The target is the citrate lyase acyl carrier protein from Bacillota.

Target sequence: MEIKKAAVAGTMESSDVYVEIKPASDIAVQIESVVAQQFGEEIERVVRQVLEENGVKGAHVSLNDKGAVECVIRARVETAIRRGEGERDQ

Starting antibody Fv, with its heavy chain (HC) and light chain (LC) each numbered sequentially: VH: QVQLVQSGAEVKKPGASVKVSCKASGYTFTSVDVHWVRQAPGQGLEWMGYIDPDDGVTSYHQNFKDRVTMTRDTSISTAYMELSRLRSDDTAVYYCAREDLRDGLELIMAIWGQGTTVTVSS VL: DIVMSQSPSSLSASVGDRVTITCKSSQSVYNSFFGENFLAWYQQKPGKSPKLLIYWASTRESGVPDRFSGSGSGTDFTLTISSLQPEDFATYYCQQFASGFTFGQGTKLEIK

Predicted structure:
Amino acid sequence: MEIKKAAVAGTMESSDVYVEIKPASDIAVQIESVVAQQFGEEIERVVRQVLEENGVKGAHVSLNDKGAVECVIRARVETAIRRGEGERDQ
Amino acid sequence: QVQLVQSGAEVKKPGASVKVSCKASGYTFTSVDVHWVRQAPGQGLEWMGYIDPDDGVTSYHQNFKDRVTMTRDTSISTAYMELSRLRSDDTAVYYCAREDLRDGLELIMAIWGQGTTVTVSS
Amino acid sequence: DIVMSQSPSSLSASVGDRVTITCKSSQSVYNSFFGENFLAWYQQKPGKSPKLLIYWASTRESGVPDRFSGSGSGTDFTLTISSLQPEDFATYYCQQFASGFTFGQGTKLEIK
């Protein structure tokens, strides 16, 4: 999948994760998390896994995690990818 | 035409629950998030939470987190907000609002339902 | 939560006047990823739902007359109506969407 535009998913509310994605030539992932010291590497691994599973070869992704469980992190990253693909007629 | 059409007015007693519906038409219901915002008589706007209609994942403001449940039925393009343990200060107009569909305009509440008046009286 | 403070709470003005409404946030609403201030302005007439006027602090929504303009950055924002019309009688709300979603208390605009 190709990321064609900047997009967001999620919020800064407690137990949520806020995800920003935009087009790029490479993959870069930046993580802020209330649990970064303990789980930052695992969160990044999950994010990179979702990007790979969706065939994303170029994107800059920024996450601000307020304590989301992994399934919420996956859901928000997937939503951001779909929104970043562009041109879903609405 | 894009529309959000809400269920009719409700009168409830303290301690009861209310479930407000918001039927979407004119767009792909699962493509953007649905927010719920309320307005007490003569007061400002208060955000309650939102639902992603595609996967059903929700996020609630801390003031409502233990009393509100937001759900959806994708087969009829309808979002729901249920508020339990009602108090007299829950008397308000409850709005659903949809995010903008345009590129990069997520989080912007562009289209609003007509509102549902909920009156809680003892 | 980011607290949004509007002023004035109400004002009266005549048709043709220039009106300015201010909005202050308790912390910055600037988003560096998008290069935009995550602030919106809404108009609400009695008995009606809010109508989006301005997003990203200064970008007018489609169909909104050009007499409405937004300005500001960071924590301090203004909505200006350059030549007030009779149909502009309403309550105006600012709203941040940088960290959750919070609205200002509203500014009621009355026409003399």
């Amino acid at each position: 999948m190709e990321i064609k535009k900047a997009a967001v998913a999620g919020t800064m509310e407690s137990s949520d994760v806020y995800v920003e994605i935009k087009p790029a030539s490479d993959i870069a992932v930046q993580i802020e998390s209330v649990v970064a010291q303990q789980f930052g590497e695992e969160i990044e691994r999950v994010v990179r896994q979702v990007l790979e599973e969706n065939g994303v070869k170029g994107a800059h992704v920024s996450l601000n995690d307020k304590g989301a469980v992994e399934c919420v992190i996956r859901a928000r990253v997937e939503t951001a990818i779909r929104r970043g693909e562009g041109e879903r007629d609405q | 035409q894009v529309q959000l059409v809400q269920s009719g007015a409700e009168v409830k007693k303290p301690g009861a629950s209310v479930k407000v519906s918001c039927k979407a038409s004119g767009y792909t219901f699962t493509s953007v998030d649905v927010h719920w915002v309320r307005q007490a008589p003569g007061q400002g706007l208060e955000w309650m939470g939102y639902i992603d209609p595609d996967d059903g994942v929700t996020s609630y403001h801390q003031n409502f987190k233990d009393r509100v449940t937001m759900t959806r039925d994708t087969s009829i393009s309808t979002a729901y907000m249920e508020l339990s343990r009602l108090r007299s200060d829950d008397t308000a107009v409850y709005y659903c609002a949809r995010e903008d569909l345009r590129d990069g305009l997520e989080l912007i509440m562009a289209i609003w339902g007509q509102g549902t008046t909920v009156t809680v009286s003892s | 939560d980011i607290v949004m403070s509007q002023s004035p709470s109400s004002l009266s003005a005549s048709v043709g006047d220039r009106v300015t409404i201010t909005c202050k946030s308790s912390q910055s609403v600037y988003n560096s990823f998008f290069g935009e201030n995550f602030l919106a302005w809404y108009q609400q007439k009695p008995g009606k739902s809010p109508k989006l006027l301005i997003y990203w602090a200064s970008t007018r929504e489609s169909g909104v007359p050009d007499r409405f303009s937004g300005s500001g950055s960071g924590t301090d924002f203004t909505l200006t109506i350059s030549s007030l019309q009779p149909e502009d009688f309403a309550t105006y709300y600012c709203q941040q969407f940088a960290s959750g979603f919070t609205f200002g208390q509203g500014t009621k605009l009355e026409i003399k």

Every structure and binding outcome here is a prediction from a modeled interface, not a measurement.

## Variant 1: HC 106

HC Glu106, in CDR-H3, rests against target Ala7, Val8 and Arg83. What does the much larger ring of HC Glu106→Trp do?

Prediction: Binding is expected to stay about the same, so the starting design remains the template, the best design so far. Tryptophan keeps target Ala7 and Arg83 but leaves Val8, suggesting that this site tolerates bulk and needs no acid.

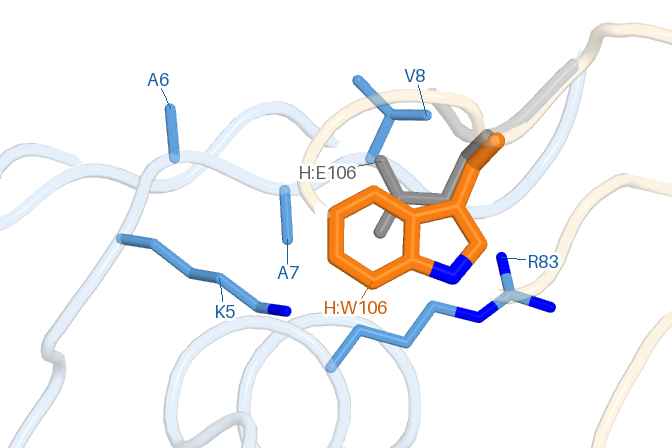
HC Glu106→Trp near target Ala7, Val8 and Arg83, with the old side chain gray, the new one orange and target residues blue. Dashes in these pictures mark polar contacts in a single prediction; the discussion ignores those that don't recur across predictions.

## Variant 2: HC 31 and 101

HC Ser31 in CDR-H1 grazes target Arg83, while HC Leu101 in CDR-H3 lies against target Gln90. How do HC Ser31→Leu and HC Leu101→Thr fare together?

Prediction: The variant is expected to match the template, which stays. The new leucine reaches target Arg88, threonine retains target Gln90, and HC Glu99 gains a salt bridge to target Arg83. These added contacts bring no evident benefit.

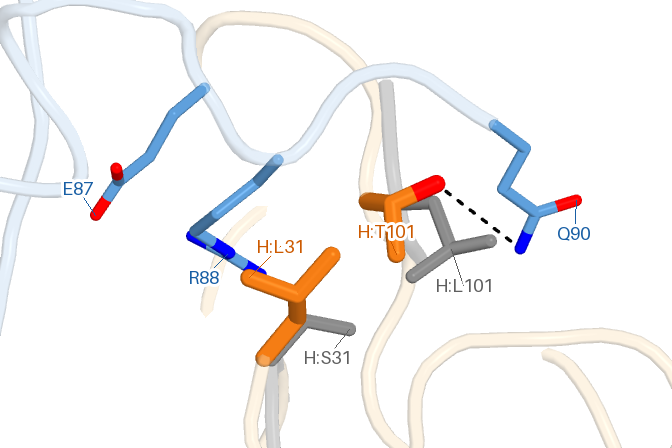
HC Ser31→Leu and HC Leu101→Thr with target Glu87, Arg88 and Gln90.

## Variant 3: HC 104 and LC 33

HC Gly104 in CDR-H3 brushes target Ala6, and LC Phe33 in CDR-L1 covers target Glu20, Ile21, Lys22 and Ser62. What follows from HC Gly104→Tyr with LC Phe33→Lys?

Prediction: This is expected to be a far weaker binder, and it is dropped. No reliable bound structure emerges. Tyrosine may crowd the loop, or lysine may sacrifice aromatic packing while bringing positive charge toward target Lys22; the two effects cannot be separated.

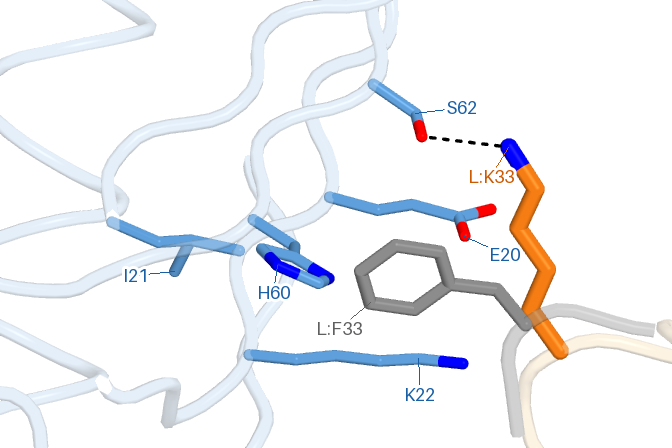
LC Phe33→Lys beside target Glu20, Ile21, Lys22 and Ser62.

## Variant 4: HC 55 and 107

HC Asp55 in CDR-H2 only skims target Ala75 and Thr79, and HC Leu107 in CDR-H3 sits on target Val8. Do HC Asp55→Trp and HC Leu107→Val make a difference?

Prediction: Neither a stronger nor a weaker binder is expected, and the template stands. Tryptophan lies against target Ala75 and Glu78, and valine still reaches target Val8. Salt bridges form from HC Asp52 to target Arg76 and from HC Glu99 to target Arg83, while HC Glu106 loses target Val8. Gains and losses may cancel.

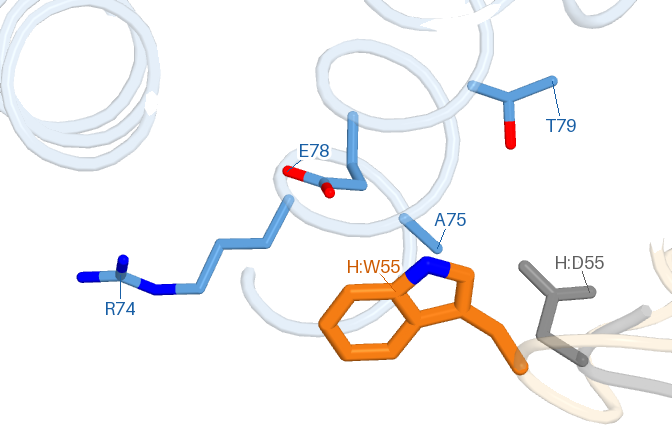
HC Asp55→Trp near target Ala75, Glu78 and Thr79.

## Variant 5: HC 27 and 101

Target Gln90 is touched lightly by HC Tyr27 in CDR-H1 and more fully by HC Leu101. What happens with HC Tyr27→His and HC Leu101→Glu?

Prediction: Expected binding is essentially unchanged, and neither change is kept. Both new residues lack a lasting target contact, so packing on the target's last residue probably contributes little.

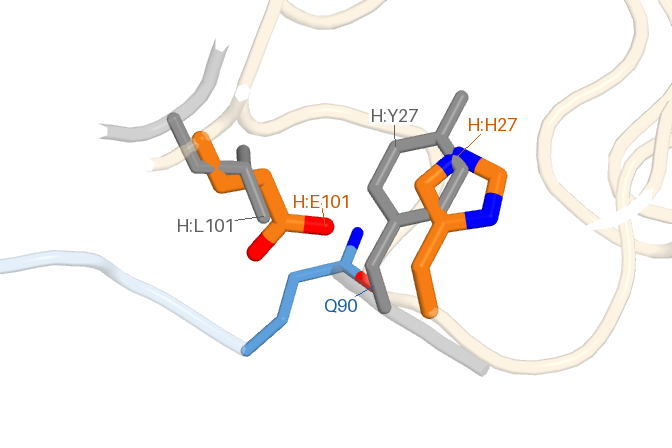
HC Tyr27→His and HC Leu101→Glu with target Gln90.

## Variant 6: LC 33

The ring of LC Phe33 spans target Glu20, Ile21, Lys22 and Ser62. How does LC Phe33→Leu, nonpolar but not aromatic, compare?

Prediction: It is expected to be a comparable binder, and the template keeps phenylalanine. Leucine meets target Ala6, Glu20 and Lys22. Elsewhere, HC Glu99 pairs with target Arg83 and HC Glu106 leaves target Val8. A hydrophobic side chain seems sufficient on these strands, with or without a ring.

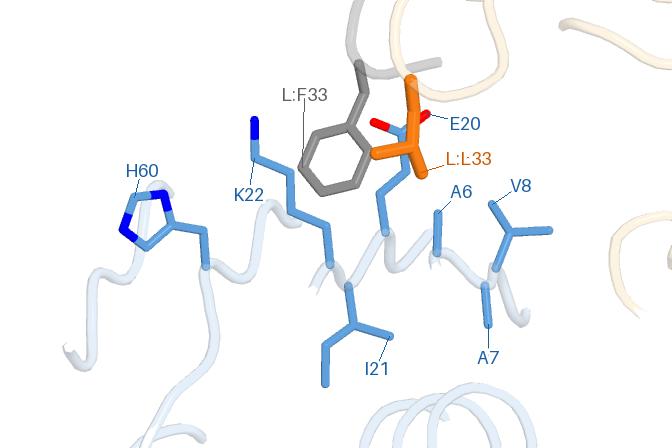
LC Phe33→Leu among target Ala6, Glu20, Ile21 and Lys22.

## Variant 7: HC 54 and 107

HC Asp54 in CDR-H2 forms a salt bridge with target Arg82, and HC Leu107 contacts target Val8. What comes of HC Asp54→Tyr plus HC Leu107→Pro?

Prediction: Binding is expected to hold level, so the template is retained. Tyrosine leans on target Arg82 and proline on target Val8. New backbone hydrogen bonds link HC Thr28, HC Tyr50 and LC Phe33 to target Asp89, Gly10 and Lys22, respectively. They may offset losses in CDR-H3, where HC Asp103 gives up its salt bridge to target Lys5 and HC Glu106 leaves target Ala7.

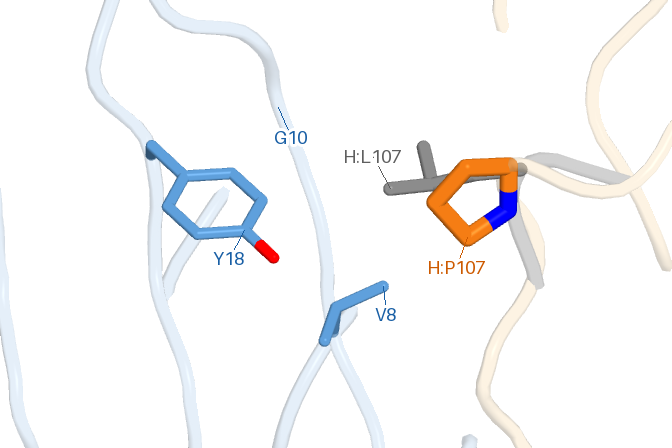
HC Leu107→Pro near target Val8, Gly10 and Tyr18.

## Variant 8: HC 55

HC Asp55 makes only glancing contact with Ala75 and Thr79 on the target's helix. What does HC Asp55→Asn do, keeping the shape but removing the charge?

Prediction: The variant is expected to be a stronger binder and becomes the template. Asparagine touches the same residues just as lightly, while HC Tyr50 gains a hydrogen bond to the backbone of target Gly10. Less repulsion from nearby target Glu78 is a plausible reason. Variant 4 also removes this charge without a gain, so size or its accompanying change may matter too.

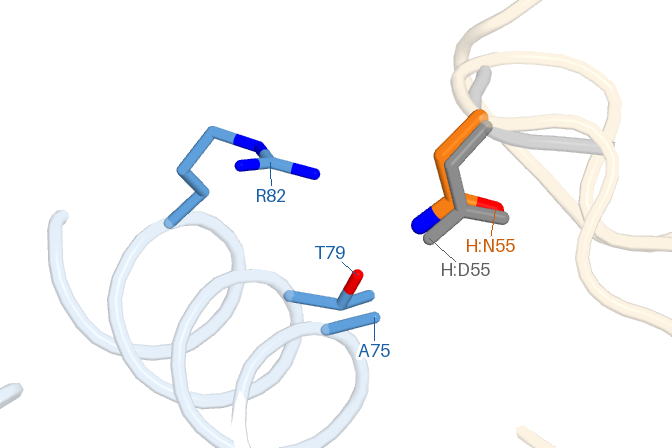
HC Asp55→Asn beside target Ala75, Thr79 and Arg82.

## Variant 9: HC 50 and 55

HC Tyr50 in CDR-H2 hydrogen-bonds to the backbone of target Gly10 and nestles among target Gly10, Thr11 and Arg76. HC Asn55 skims target Ala75 and Thr79. Where do HC Tyr50→Trp and HC Asn55→Ile lead?

Prediction: A much weaker binder is expected, and both changes are discarded. The complex cannot be modeled with confidence. Tryptophan lacks tyrosine's hydroxyl and may be too broad for this site, though isoleucine could also be responsible.

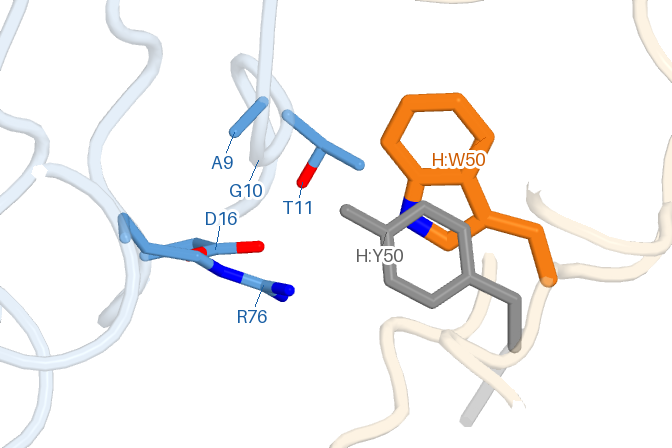
HC Tyr50→Trp with target Gly10, Thr11 and Arg76.

## Variant 10: HC 33 and 106

HC Asp33 in CDR-H1 makes a salt bridge to target Arg83, and HC Glu106 touches target Ala7, Val8 and Arg83. What if HC Asp33→Glu accompanies HC Glu106→Trp?

Prediction: Together they are expected to give a stronger binder, which is the new template. Glutamate preserves the salt bridge, and tryptophan covers target Ala7, Val8 and Arg83. The backbone of HC Thr58 bonds to target Arg76 as HC Tyr50 stops packing there, and HC Ser59 meets target Thr11. Since tryptophan alone is neutral in variant 1, the gain may need the longer acid, the combination or the newer template.

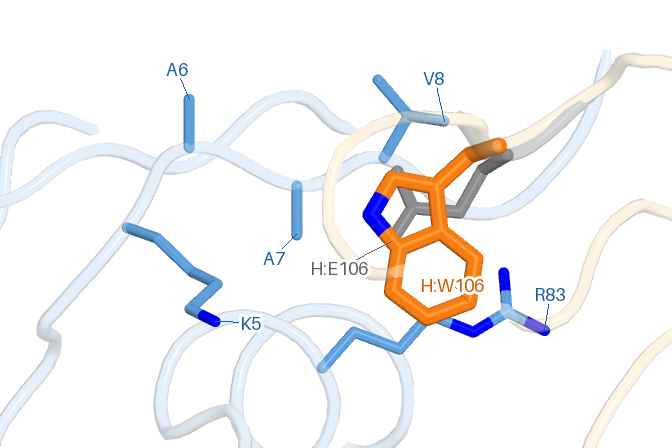
HC Glu106→Trp alongside target Ala7, Val8 and Arg83.

## Variant 11: LC 34 and 61

LC Phe34 in CDR-L1 lies across target Ala6, Ala7 and Val8, whereas LC Glu61 in CDR-L2 has no persistent target contact. What is the effect of LC Phe34→Leu with LC Glu61→Ala?

Prediction: This variant is expected to be a stronger binder, and both changes enter the template. Leucine touches only target Val8, and alanine stays out of contact. LC Asn31 gains a hydrogen bond to target Tyr18, while HC Tyr50 and HC Ser59 settle against target Arg76 and Asp16, respectively.

Hydrogen bonds from HC Tyr50 to target Gly10 and from HC Asp52 to target Thr79 disappear, as does packing between HC Val57 and target Arg76. The smaller leucine may let the antibody reseat, but removing a negative charge could also help.

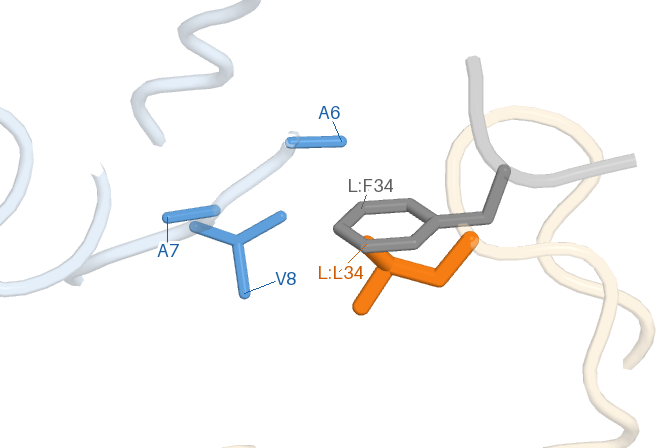
LC Phe34→Leu near target Ala6, Ala7 and Val8.

## Variant 12: HC 31

In this template, HC Ser31 has no regular partner on the target. Does the extra methyl group of HC Ser31→Thr matter?

Prediction: An equivalent binder is expected, and serine stays. Threonine finds no partner either, which probably explains the lack of effect.

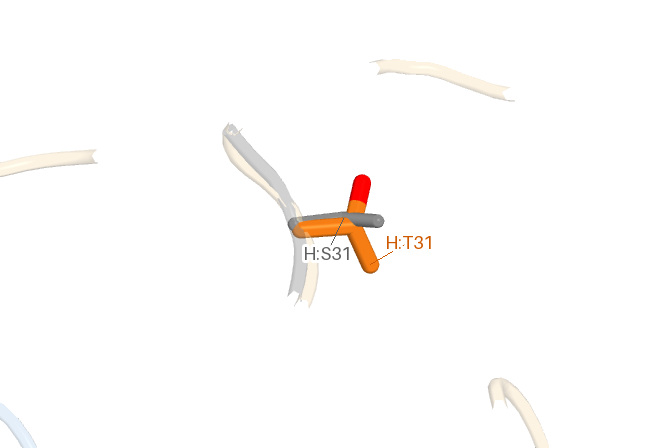
HC Ser31→Thr, with no target residue close enough to draw.

## Variant 13: HC 32

HC Val32, in CDR-H1, makes no sustained contact with the target. How does lengthening it through HC Val32→Leu play out?

Prediction: The result is expected to be a weaker binder, so valine remains. Leucine grazes target Arg88 and HC Glu99 pairs with target Arg83, but HC Asp103 no longer rests on target Glu87. The extra bulk may disturb neighboring loops, although the contacts give no clear explanation.

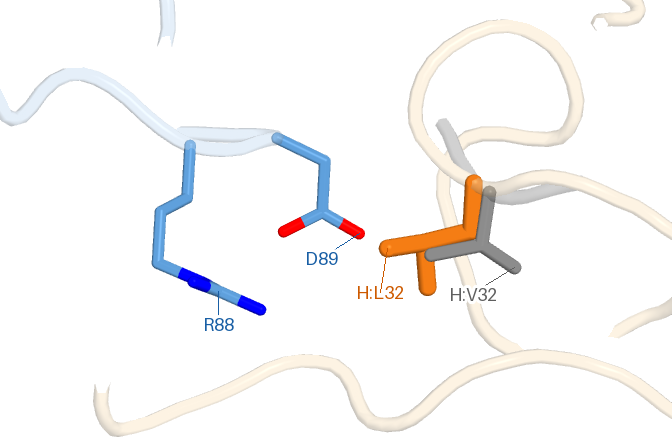
HC Val32→Leu with target Arg88 and Asp89.

## Variant 14: HC 59 and LC 99

HC Ser59 in CDR-H2 touches and hydrogen-bonds to target Asp16, and LC Ser99 in CDR-L3 contacts target Met12. What do HC Ser59→Asn and LC Ser99→Phe bring?

Prediction: Binding is expected to remain much as it is, and the template stays. Asparagine still touches target Asp16 but bonds to the backbone of target Ser14. Phenylalanine keeps target Met12, and LC Phe101 adds a backbone hydrogen bond to target Glu13. This target loop seems to accept alternative partners without rewarding them.

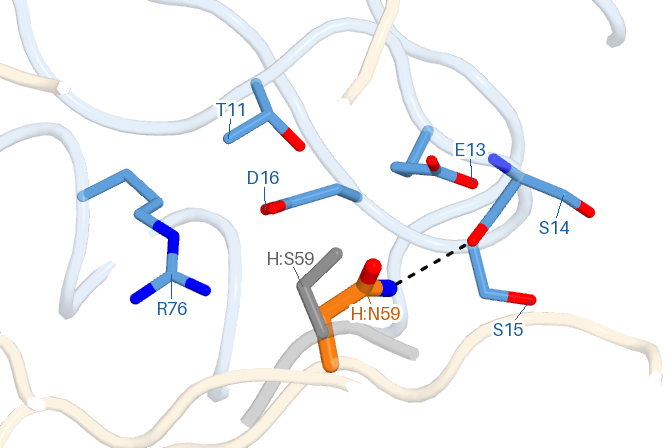
HC Ser59→Asn near target Ser14, Asp16 and Arg76.

## Variant 15: HC 52 and LC 34

HC Asp52 in CDR-H2 now just brushes target Arg76 and Thr79, and LC Leu34 touches target Val8. How does HC Asp52→Glu fare with the reversal LC Leu34→Phe?

Prediction: A weaker binder is expected, and neither change is adopted. Yet glutamate forms a salt bridge with target Arg76 and a hydrogen bond with target Thr79, and phenylalanine covers target Ala6, Ala7, Val8 and Glu20.

Nearby, HC Tyr50 shifts its packing from target Arg76 to Gly10, HC Val57 shifts from target Val72 to Arg76, and HC Ser59 stops packing against target Asp16. One or both larger residues may gain local contacts at the expense of overall fit.

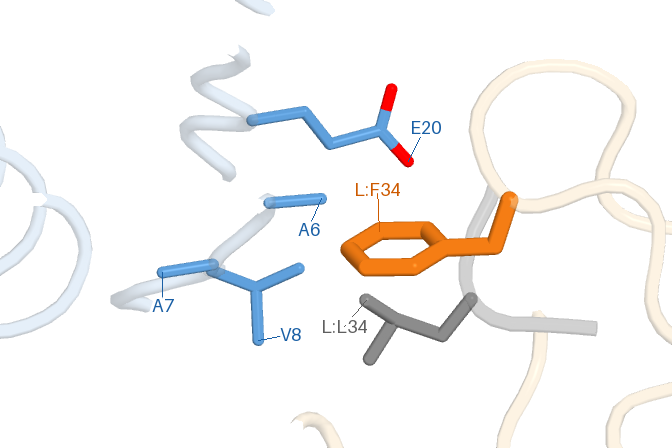
LC Leu34→Phe beside target Ala6, Ala7, Val8 and Glu20.

## Variant 16: HC 55 and 106

HC Asn55 lightly contacts target Ala75 and Thr79, while HC Trp106 covers target Ala7, Val8 and Arg83. What results from HC Asn55→Asp with HC Trp106→Asn?

Prediction: This is expected to be a far weaker binder, and the template is kept. Aspartate sits near the like charge of target Glu78. The new asparagine touches target Val8 and hydrogen-bonds to target Arg83 but misses Ala7. HC Asp103 shifts its packing from target Glu87 to Lys5, and HC Glu99 pairs with target Arg83. Repulsion and lost packing surface may both contribute.

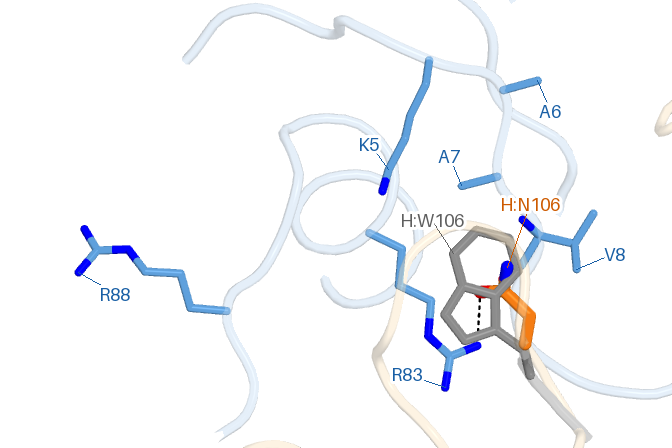
HC Trp106→Asn with target Ala7, Val8 and Arg83.

## What the predictions favor

The best design is variant 11, expected to be a far stronger binder than the start, with a confidently modeled interface. It carries HC Asp33→Glu, HC Asp55→Asn, HC Glu106→Trp, LC Phe34→Leu and LC Glu61→Ala.

Final sequence: VH: QVQLVQSGAEVKKPGASVKVSCKASGYTFTSVEVHWVRQAPGQGLEWMGYIDPDNGVTSYHQNFKDRVTMTRDTSISTAYMELSRLRSDDTAVYYCAREDLRDGLWLIMAIWGQGTTVTVSS VL: DIVMSQSPSSLSASVGDRVTITCKSSQSVYNSFLGENFLAWYQQKPGKSPKLLIYWASTRASGVPDRFSGSGSGTDFTLTISSLQPEDFATYYCQQFASGFTFGQGTKLEIK

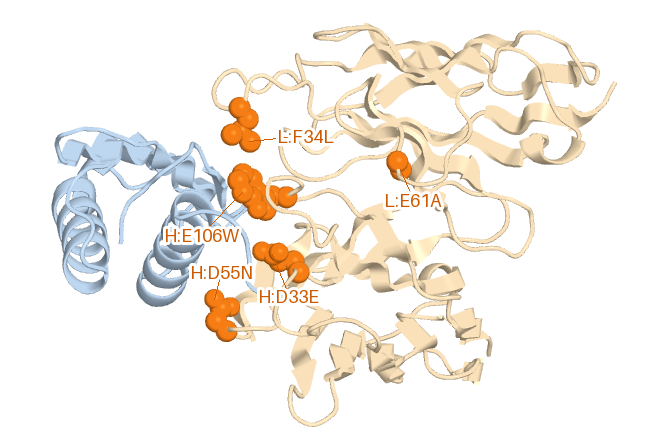
The final complex, with the target pale blue, the binder pale orange and side chains that differ from the start as orange spheres.

Along the target's helix, the predictions favor an acid at HC 33 for target Arg83, tyrosine at HC 50 between target Thr11 and Arg76, and small, neutral asparagine at HC 55.

Over the strands, they favor hydrophobic cover: HC Trp106 on target Ala7 and Val8 (in company with HC Glu33), phenylalanine or leucine at LC 33, and leucine at LC 34 (introduced with LC Ala61). Polar links surround this patch, from HC Asp103 to target Lys5, HC Ser59 to target Asp16, and LC Asn31 to target Tyr18.

The predictions disfavor an acid at HC 55 and leucine at HC 32. They also disfavor three pairings whose members are not tested alone: HC Tyr104 with LC Lys33, HC Trp50 with HC Ile55, and HC Glu52 with LC Phe34. Extra contacts are a poor guide here, since several variants add them with no gain in predicted binding.